# Interface changes in a minibinder against DinB

The surface covered by this binder on the damage-inducible protein DinB from Alkalihalobacillus combined a shallow, glycine-containing helical patch, a cluster of histidines, a lysine-bearing loop and a second loop presenting a phenylalanine. All structures and outcomes described here were computed predictions, not experimental measurements.

Target sequence: MFRKLDDFVNIWQVESQKTIQLLTHVTDETLDQNIVENHNTIGWLSWHLGVSVIGLGGLASIPFSINKNQKQIPRTADEIVNTYEIATSEFLSYVKKNWDDQELLKEIDMFGQKIPLGTLLFMIIEHQTHHRGQLTVLMRQAGLKVTGLFGPTKEEQ

Starting binder, 67 residues: SLSEEEKEEVIARYKPLIPFVELAFSPEETEGMIQMAKEAKAQGINPEEMQILIEMLEELLAEMRAQ

Predicted starting complex, target first:
Amino acid sequence: MFRKLDDFVNIWQVESQKTIQLLTHVTDETLDQNIVENHNTIGWLSWHLGVSVIGLGGLASIPFSINKNQKQIPRTADEIVNTYEIATSEFLSYVKKNWDDQELLKEIDMFGQKIPLGTLLFMIIEHQTHHRGQLTVLMRQAGLKVTGLFGPTKEEQ
Amino acid sequence: SLSEEEKEEVIARYKPLIPFVELAFSPEETEGMIQMAKEAKAQGINPEEMQILIEMLEELLAEMRAQ
């Protein structure tokens, strides 16, 4: 649970930039690749990283410019990266402008469970890290460059 | 038990959130949410509200898997 908004802001800026760098190496040609038939693809995971910010942010009443009813995965990697950049930037800007440390203690109703906003912010980081880990495995399987998340990779050297 | 008006209030509370759940969670995560709601219902925690939530999430999960 985050208790200081600035701690979240600092982590979010670092994590979102790492994810943006990773996503710049996704290609149009690899979007349909998965580990096994009927499992999540590179395209799905890459897209989900961005739209899940909109989804989890929307559950906290954060407004976004991107249409919440967009169901189709884009056919271009550039649109996926651009959507991620917009979603993460709008999320951060809203939280910095409208929230403070006291707001992190306020609860939202998550389908019959009340959770503090500071817990929601932690859950968003966990969710991003989980799916990004899945994405890096598929990207390596596809022969794509994977940039460092906790230091340089061999691909970055 | 919930009145018809109370059931309508539960639906009105959750229905606008369903598009955000669809964006936020994978089909597997949505299935996990359904299982948690079923367990809460079985324990007697808001069982009529949990039944409404289960039905709404099951409908969403079916839509997600049809895509």
């Amino acid at each position: 649970m985050f208790r200081k908004l600035d701690d979240f802001v600092n982590i979010w800026q670092v994590e979102s930039q790492k994810t943006i760098q990773l996503l710049t190496h996704v290609t149009d040609e690899t979007l349909d690749q998965n580990i096994v038939e009927n499992h999540n693809t590179i395209g799905w995971l890459s897209w989900h990283l961005g739209v899940s910010v909109i989804g989890l942010g929307g559950l906290a009443s954060i407004p976004f410019s991107i249409n919440k009813n967009q169901k189709q995965i884009p056919r271009t990697a550039d649109e996926i990266v651009n959507t991620y950049e917009i979603a993460t930037s709008e999320f951060l800007s809203y939280v910095k402008k409208n929230w403070d440390d006291q707001e992190l203690l306020k609860e939202i109703d998550m389908f019959g469970q009340k959770i503090p906003l500071g817990t929601l912010l932690f859950m968003i980081i966990e969710h991003q890290t989980h799916h990004r880990g899945q994405l890096t495995v598929l990207m390596r399987q596809a022969g794509l460059k994977v940039t460092g998340l906790f230091g340089p990779t061999k691909e970055e050297q | 038990s919930l009145s018809e008006e109370e059931k309508e209030e539960v639906i009105a509370r959750y229905k606008p959130l369903i598009p955000f759940v669809e964006l936020a969670f994978s089909p597997e995560e949505t299935e996990g949410m359904i299982q948690m709601a079923k367990e809460a219902k079985a324990q007697g925690i808001n069982p009529e509200e949990m039944q409404i939530l289960i039905e709404m999430l099951e409908e969403l999960l079916a839509e997600m898997r049809a895509q």

In the starting model, the binder's first helix laid F20, L23 and A24 around target G55, with P19, F20 and L23 also touching target K68. Binder E29, in the second helix, hydrogen-bonded to target H127 and H131. Target F111 was surrounded by binder Y14, L17, V21, M33 and L53. Each round changed the working design, meaning the best binder so far, and was judged against it.

## Round 1: E22I, S26Y and E28R

The E22I, S26Y and E28R mutant looked like a large step backward in predicted binding. Binder S26, in the loop after the first helix, had rested on target W44, while E22 and E28 only grazed target K71 and N40. The variant could not be placed reliably. Tyrosine may have crowded the loop, although its effect was not isolated.

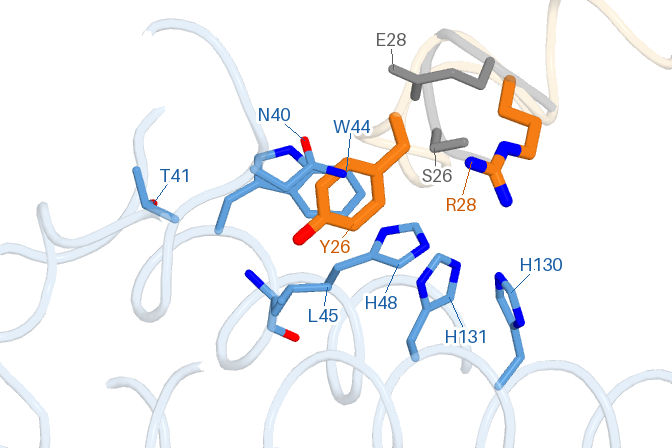
S26Y and E28R overlaid on the earlier pose near target N40 and W44, with old side chains gray, new ones orange and target residues blue. Dashes in these pictures mark polar contacts in a single prediction; a bond that most other predictions lack is treated as absent in the text.

## Round 2: Y14L and F20Y

With Y14L and F20Y, predicted binding appeared essentially unaffected. Leucine gave up Y14's contact with target F111 and its hydrogen bond to the G112 backbone, suggesting that these were dispensable. Y20 covered target G55, G58, L59 and K68 as phenylalanine had. The starting binder remained the working design.

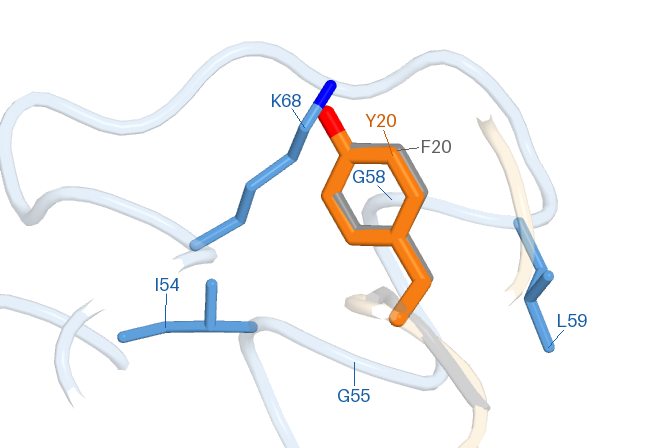
F20Y beside target G55, G58, L59 and K68.

## Round 3: P19W, F25L and M33L

For P19W, F25L and M33L, binding was expected to fall sharply. The original residues had touched target K68, L56 and F111, respectively, so separate parts of the interface were altered together. No dependable arrangement emerged to show which change mattered.

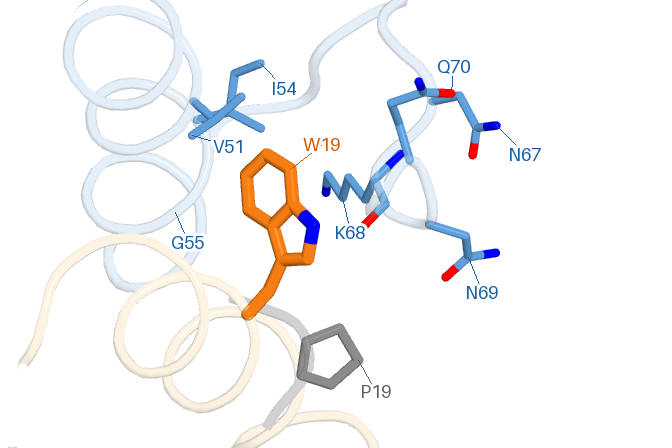
P19W near target K68, N69 and Q70.

## Round 4: L23W and M50R

Modelled binding with L23W and M50R worsened greatly. Tryptophan still touched target V51 and I54 and hydrogen-bonded to the K68 and Q70 backbone, but lost leucine's backbone bond to target S52. In the third helix, position 50 traded a marginal contact with target F111 for one with G112. The binder shifted and its A24 left target G55, suggesting that the indole did not fit the original seat.

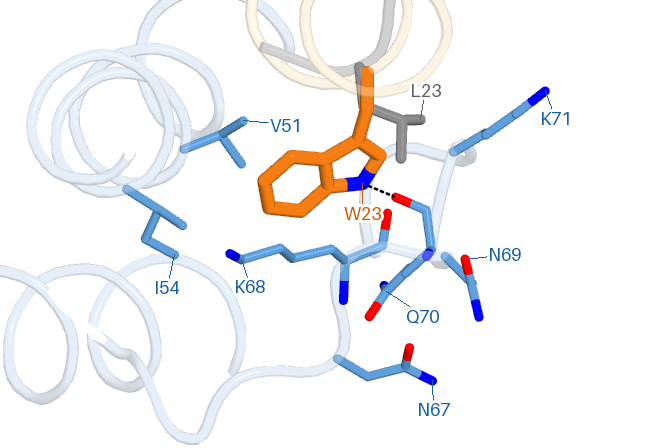
L23W near target V51, I54, K68 and Q70, with the old binder overlaid on the new pose.

## Round 5: A24N and E29N

The predicted consequence of A24N and E29N was much weaker binding. Binder A24 had sat against target G55 and L56, where a larger polar group might not fit. Asparagine at 29 was also shorter and lacked the carboxylate that had engaged target H127 and H131. Either could explain why the complex became uncertain.

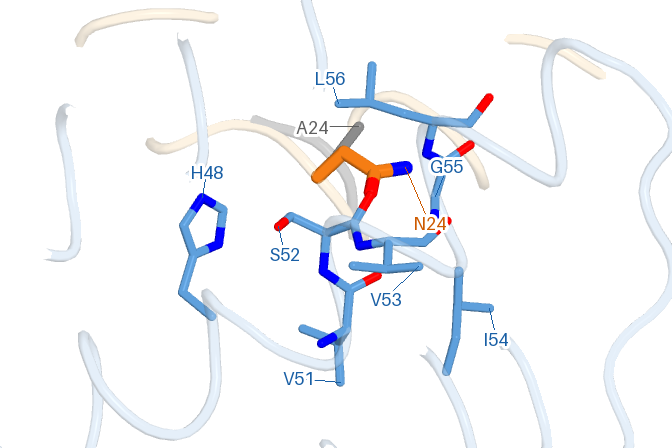
A24N overlaid on the earlier pose near target S52, G55 and L56.

## Round 6: E29H and Q67T

When E29H and Q67T were applied, computed binding went down steeply, leaving no trustworthy placement. The binder's terminal Q67 had only brushed target K71, so losing the glutamate's hydrogen bonds to target H127 and H131 seemed the likelier cause.

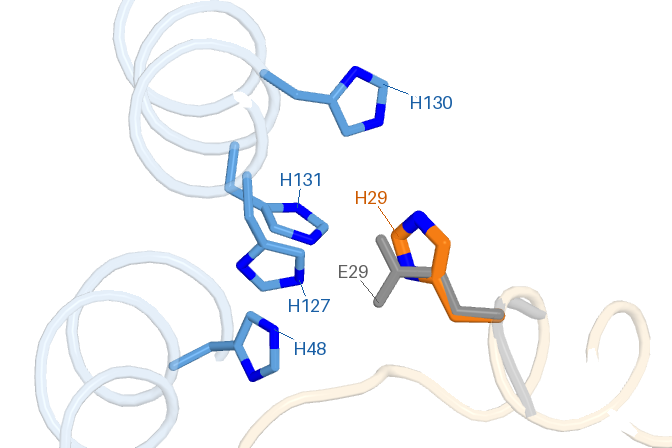
E29H overlaid on the earlier pose among target H48, H127, H130 and H131.

## Round 7: R13F and P19G

The R13F and P19G mutant looked like a major setback in the predictions. Binder R13 had scarcely reached target D109, whereas P19 had leaned on target K68. Glycine may have removed that contact and loosened the first helix, but the variant's position was too uncertain to tell.

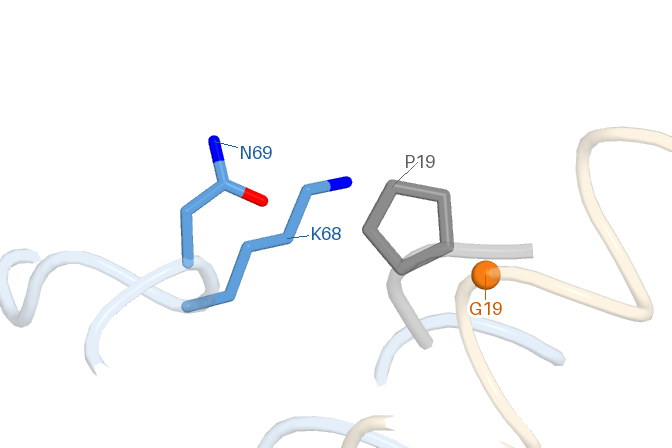
P19G beside target K68 and N69.

## Round 8: R13Q and F20L

In the presence of R13Q and F20L, modelled binding appeared about the same. Leucine retained the contacts with target G55, G58, L59 and K68, implying that this patch did not require an aromatic ring. Binder Q13 made no lasting contact and P19 parted from target K68, without evident net cost. Neither change was kept.

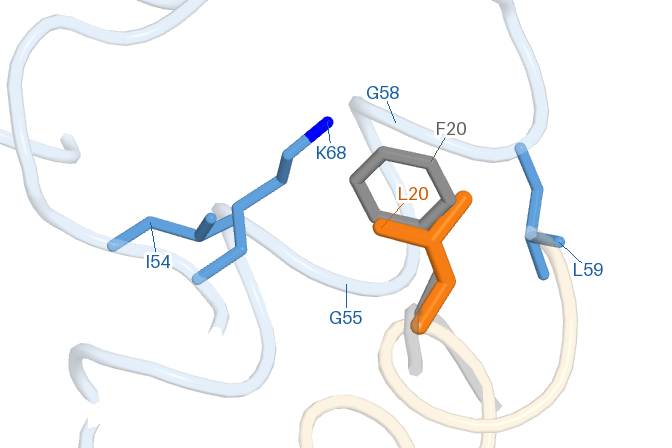
F20L against target G55, G58, L59 and K68.

## Round 9: L23Y, M33I and Q67D

For L23Y, M33I and Q67D, the model expected a large fall in binding. Tyrosine touched target V51 and Q70 but lost I54, G55, K68 and the backbone bond to S52. Binder I33 still met target F111, while D67 had no stable partner. As with tryptophan, a bulky ring at 23 plausibly disturbed the seating of the first helix.

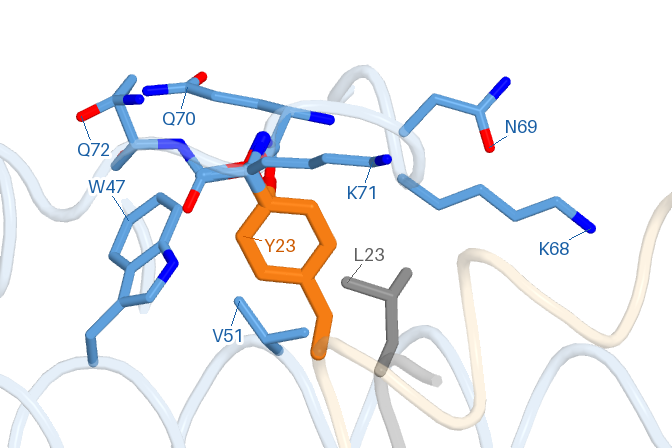
L23Y near target V51, K68 and Q70.

## Round 10: P19L and F20D

Predicted binding with P19L and F20D improved, and this variant became the working design. Aspartate stayed against target G55 and G58, gave up L59 and formed a salt bridge with K68, which binder L19 also touched. Elsewhere, binder F25 reached target L59, and binder M36 reached target F111 and Q113. Pairing the lysine with a polar partner was a plausible source of the gain, although the changes were not tested separately.

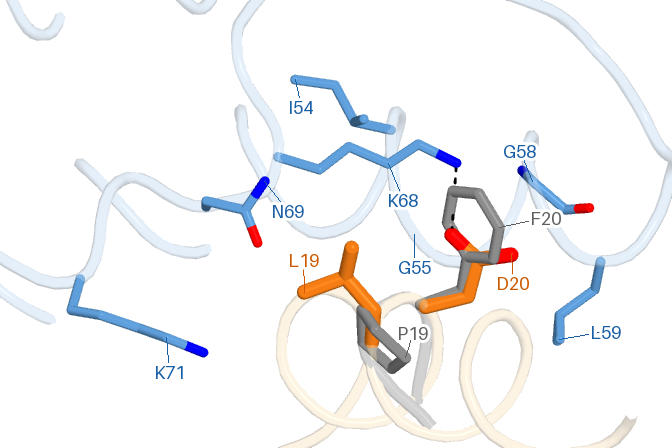
F20D and P19L beside target G55, G58 and K68.

## Round 11: E29L, A40Y and L57I

E29L, A40Y and L57I brought a severe loss of predicted binding, with no well-defined complex. Leucine could not reproduce the glutamate's hydrogen bonds to the target histidines. Binder A40 and L57 had lain against target G112 and F111, so crowding by the new tyrosine was another possibility.

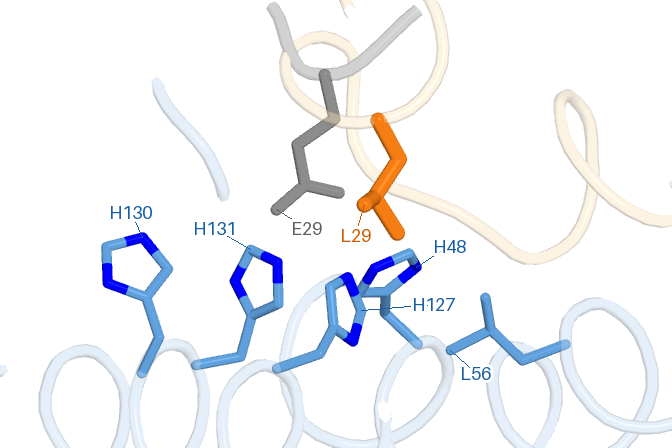
E29L overlaid on the earlier pose near target H127 and H131.

## Round 12: E29A, E39Y and Q43E

Once E29A, E39Y and Q43E were introduced, computed binding dropped markedly and the binder's placement became unreliable. Binder E39 and Q43 had only skimmed target Q113. Suspicion therefore fell again on removal of the carboxylate facing target H127 and H131.

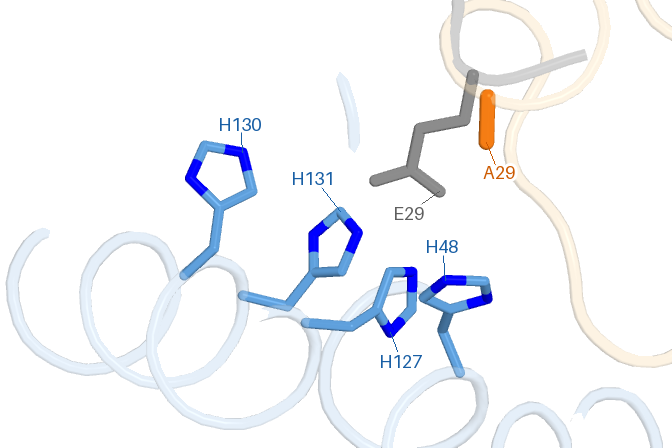
E29A overlaid on the earlier pose among target H48, H127, H130 and H131.

## Round 13: L23M and Q43D

The L23M and Q43D mutant looked like a step backward in modelled binding. Methionine preserved the contacts with target V51, S52 and K68 and added I54. Binder L19, however, lost target K68, and position 43 lost its faint contact with target Q113. These small differences did not clearly explain the decline.

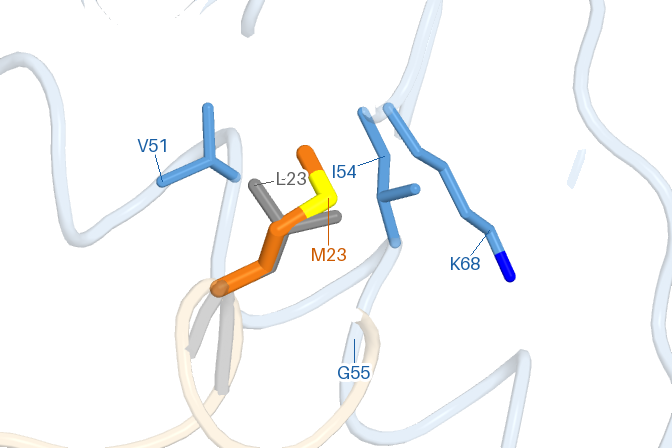
L23M beside target V51, I54 and K68.

## Round 14: D20N and L57V

With D20N and L57V, predicted binding appeared largely unchanged, and the working design kept D20 and L57. Asparagine replaced the salt bridge with hydrogen bonds to target K68 and the G58 backbone, suggesting that a neutral polar group could serve here. The smaller V57 drew back from target F111, which also lost binder L17, F25 and M36 but gained A37.

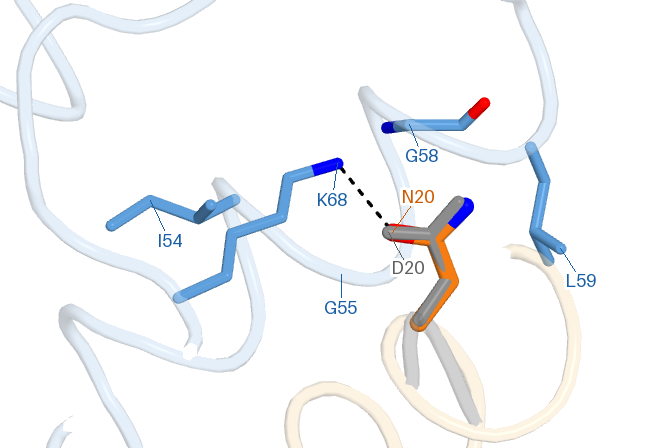
D20N near target G55, G58 and K68.

## Round 15: D20A, L23E and A37F

For D20A, L23E and A37F, binding was expected to fall heavily. Alanine removed the charge paired with target K68, glutamate put a charge where leucine had met target V51, and phenylalanine added bulk near target F111. Any of these might have accounted for the lack of a credible bound structure.

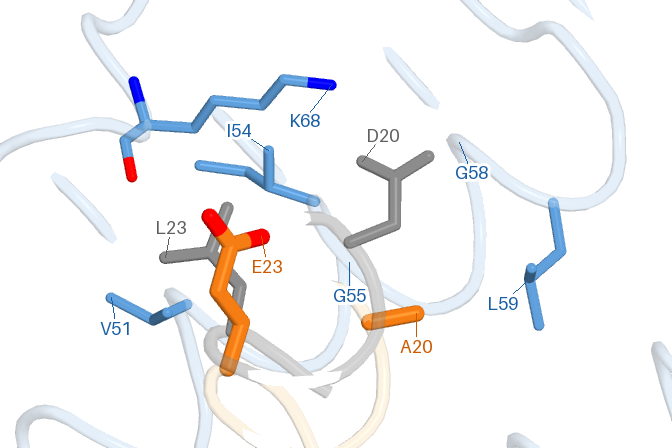
L23E and D20A near target V51, G55 and K68.

## Round 16: L17F, L19F and D20K

Computed binding with L17F, L19F and D20K worsened drastically, and no settled orientation was found. Lysine in place of aspartate may have repelled target K68. The leucines had touched target F111 and K68, and enlarging them could also have strained the fit.

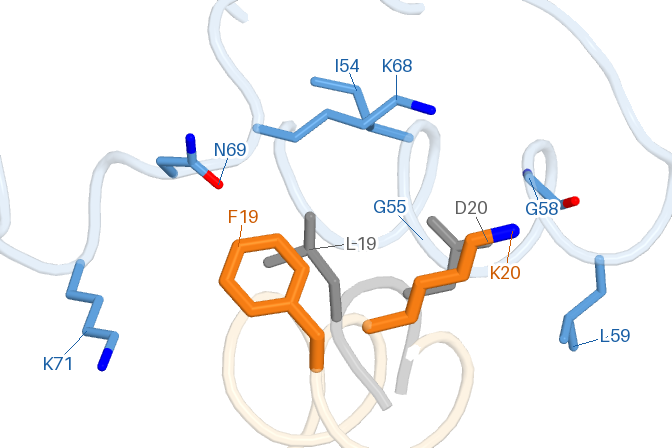
D20K and L19F beside target G58, K68 and N69.

## Round 17: D20L, L23F and E29D

The modelled result of D20L, L23F and E29D was far weaker binding, without a reliable complex. Leucine at 20 had been tolerated earlier but now cost the salt bridge to target K68. A ring at 23 may have fitted poorly by target V51, and aspartate at 29 may have been too short to reach the target histidines.

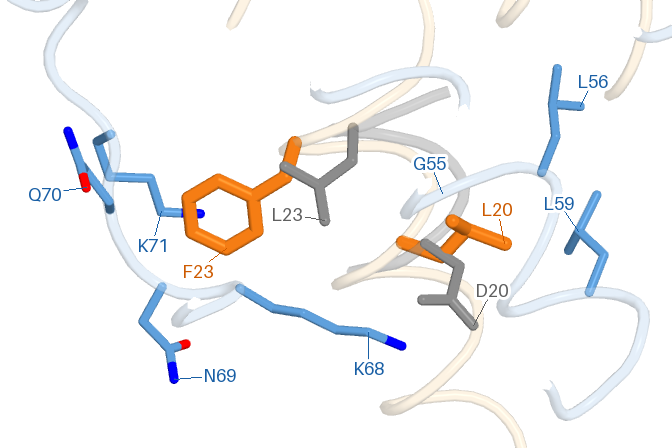
L23F and D20L overlaid on the earlier pose near target G55, L59 and K68.

## Round 18: E29H, M36Y and Q43Y

When E29H, M36Y and Q43Y were applied, predicted binding went far down. Binder M36 had lain on target F111 and Q113, with binder Q43 at the margin, and rigid tyrosines may have suited that edge poorly. The uncertain placement also matched every earlier replacement of E29.

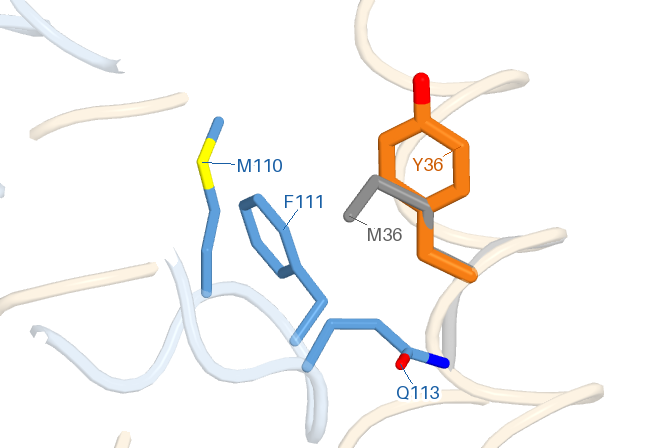
M36Y overlaid on the earlier pose beside target M110, F111 and Q113.

## Round 19: E9A, E22R and M33P

The E9A, E22R and M33P mutant looked like an improvement in predicted binding and was carried forward. Position 9 had no steady partner before or after. Arginine at 22 still touched target K71 but replaced a salt bridge with neighbouring like charges, which did not explain a gain. Proline kept the contact with target F111, which gained a backbone hydrogen bond to binder A37 and lost binder L57. Binder L23 regained target I54. Proline may have adjusted the second helix favorably, but no variant isolated it.

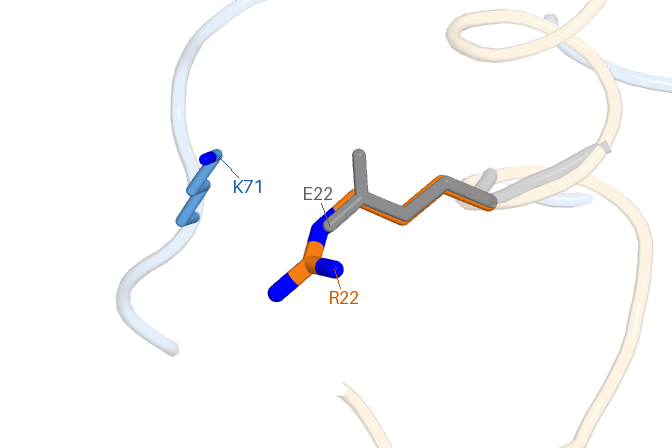
E22R beside target K71.

## The design with E9A, P19L, F20D, E22R and M33P

The best design combined the changes from rounds 10 and 19. It was predicted to bind far better than the starting binder, and its interface was modelled with confidence.

Final sequence: SLSEEEKEAVIARYKPLILDVRLAFSPEETEGPIQMAKEAKAQGINPEEMQILIEMLEELLAEMRAQ

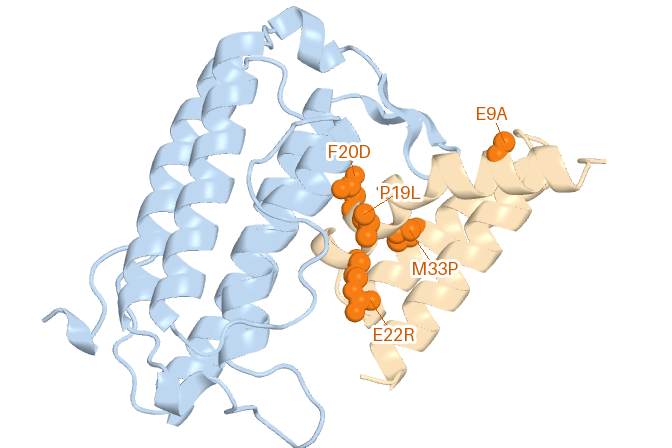
The whole final complex, with the target pale blue, the binder pale orange and the side chains changed by E9A, P19L, F20D, E22R and M33P as orange spheres.

## What the predictions favored

The predictions favored glutamate at binder position 29, facing target H127 and H131, and leucine at 23, against target V51, I54 and K68. Every replacement of either fared worse, although always alongside other changes. At 20, a short polar partner for target K68, aspartate or asparagine, featured in the leading designs, while a small alanine at 24 lay against target G55 and L56.

Around target F111, the favored surface was nonpolar, built from binder L17, V21, F25, P33, M36 and L53 and supported by a backbone hydrogen bond from A37. A salt bridge to target K71 appeared unnecessary. The results argued most consistently against replacing E29 or placing aromatic rings at 23, and more tentatively against charge at 23, positive charge at 20 and added bulk at 24, 26, 37 or 40.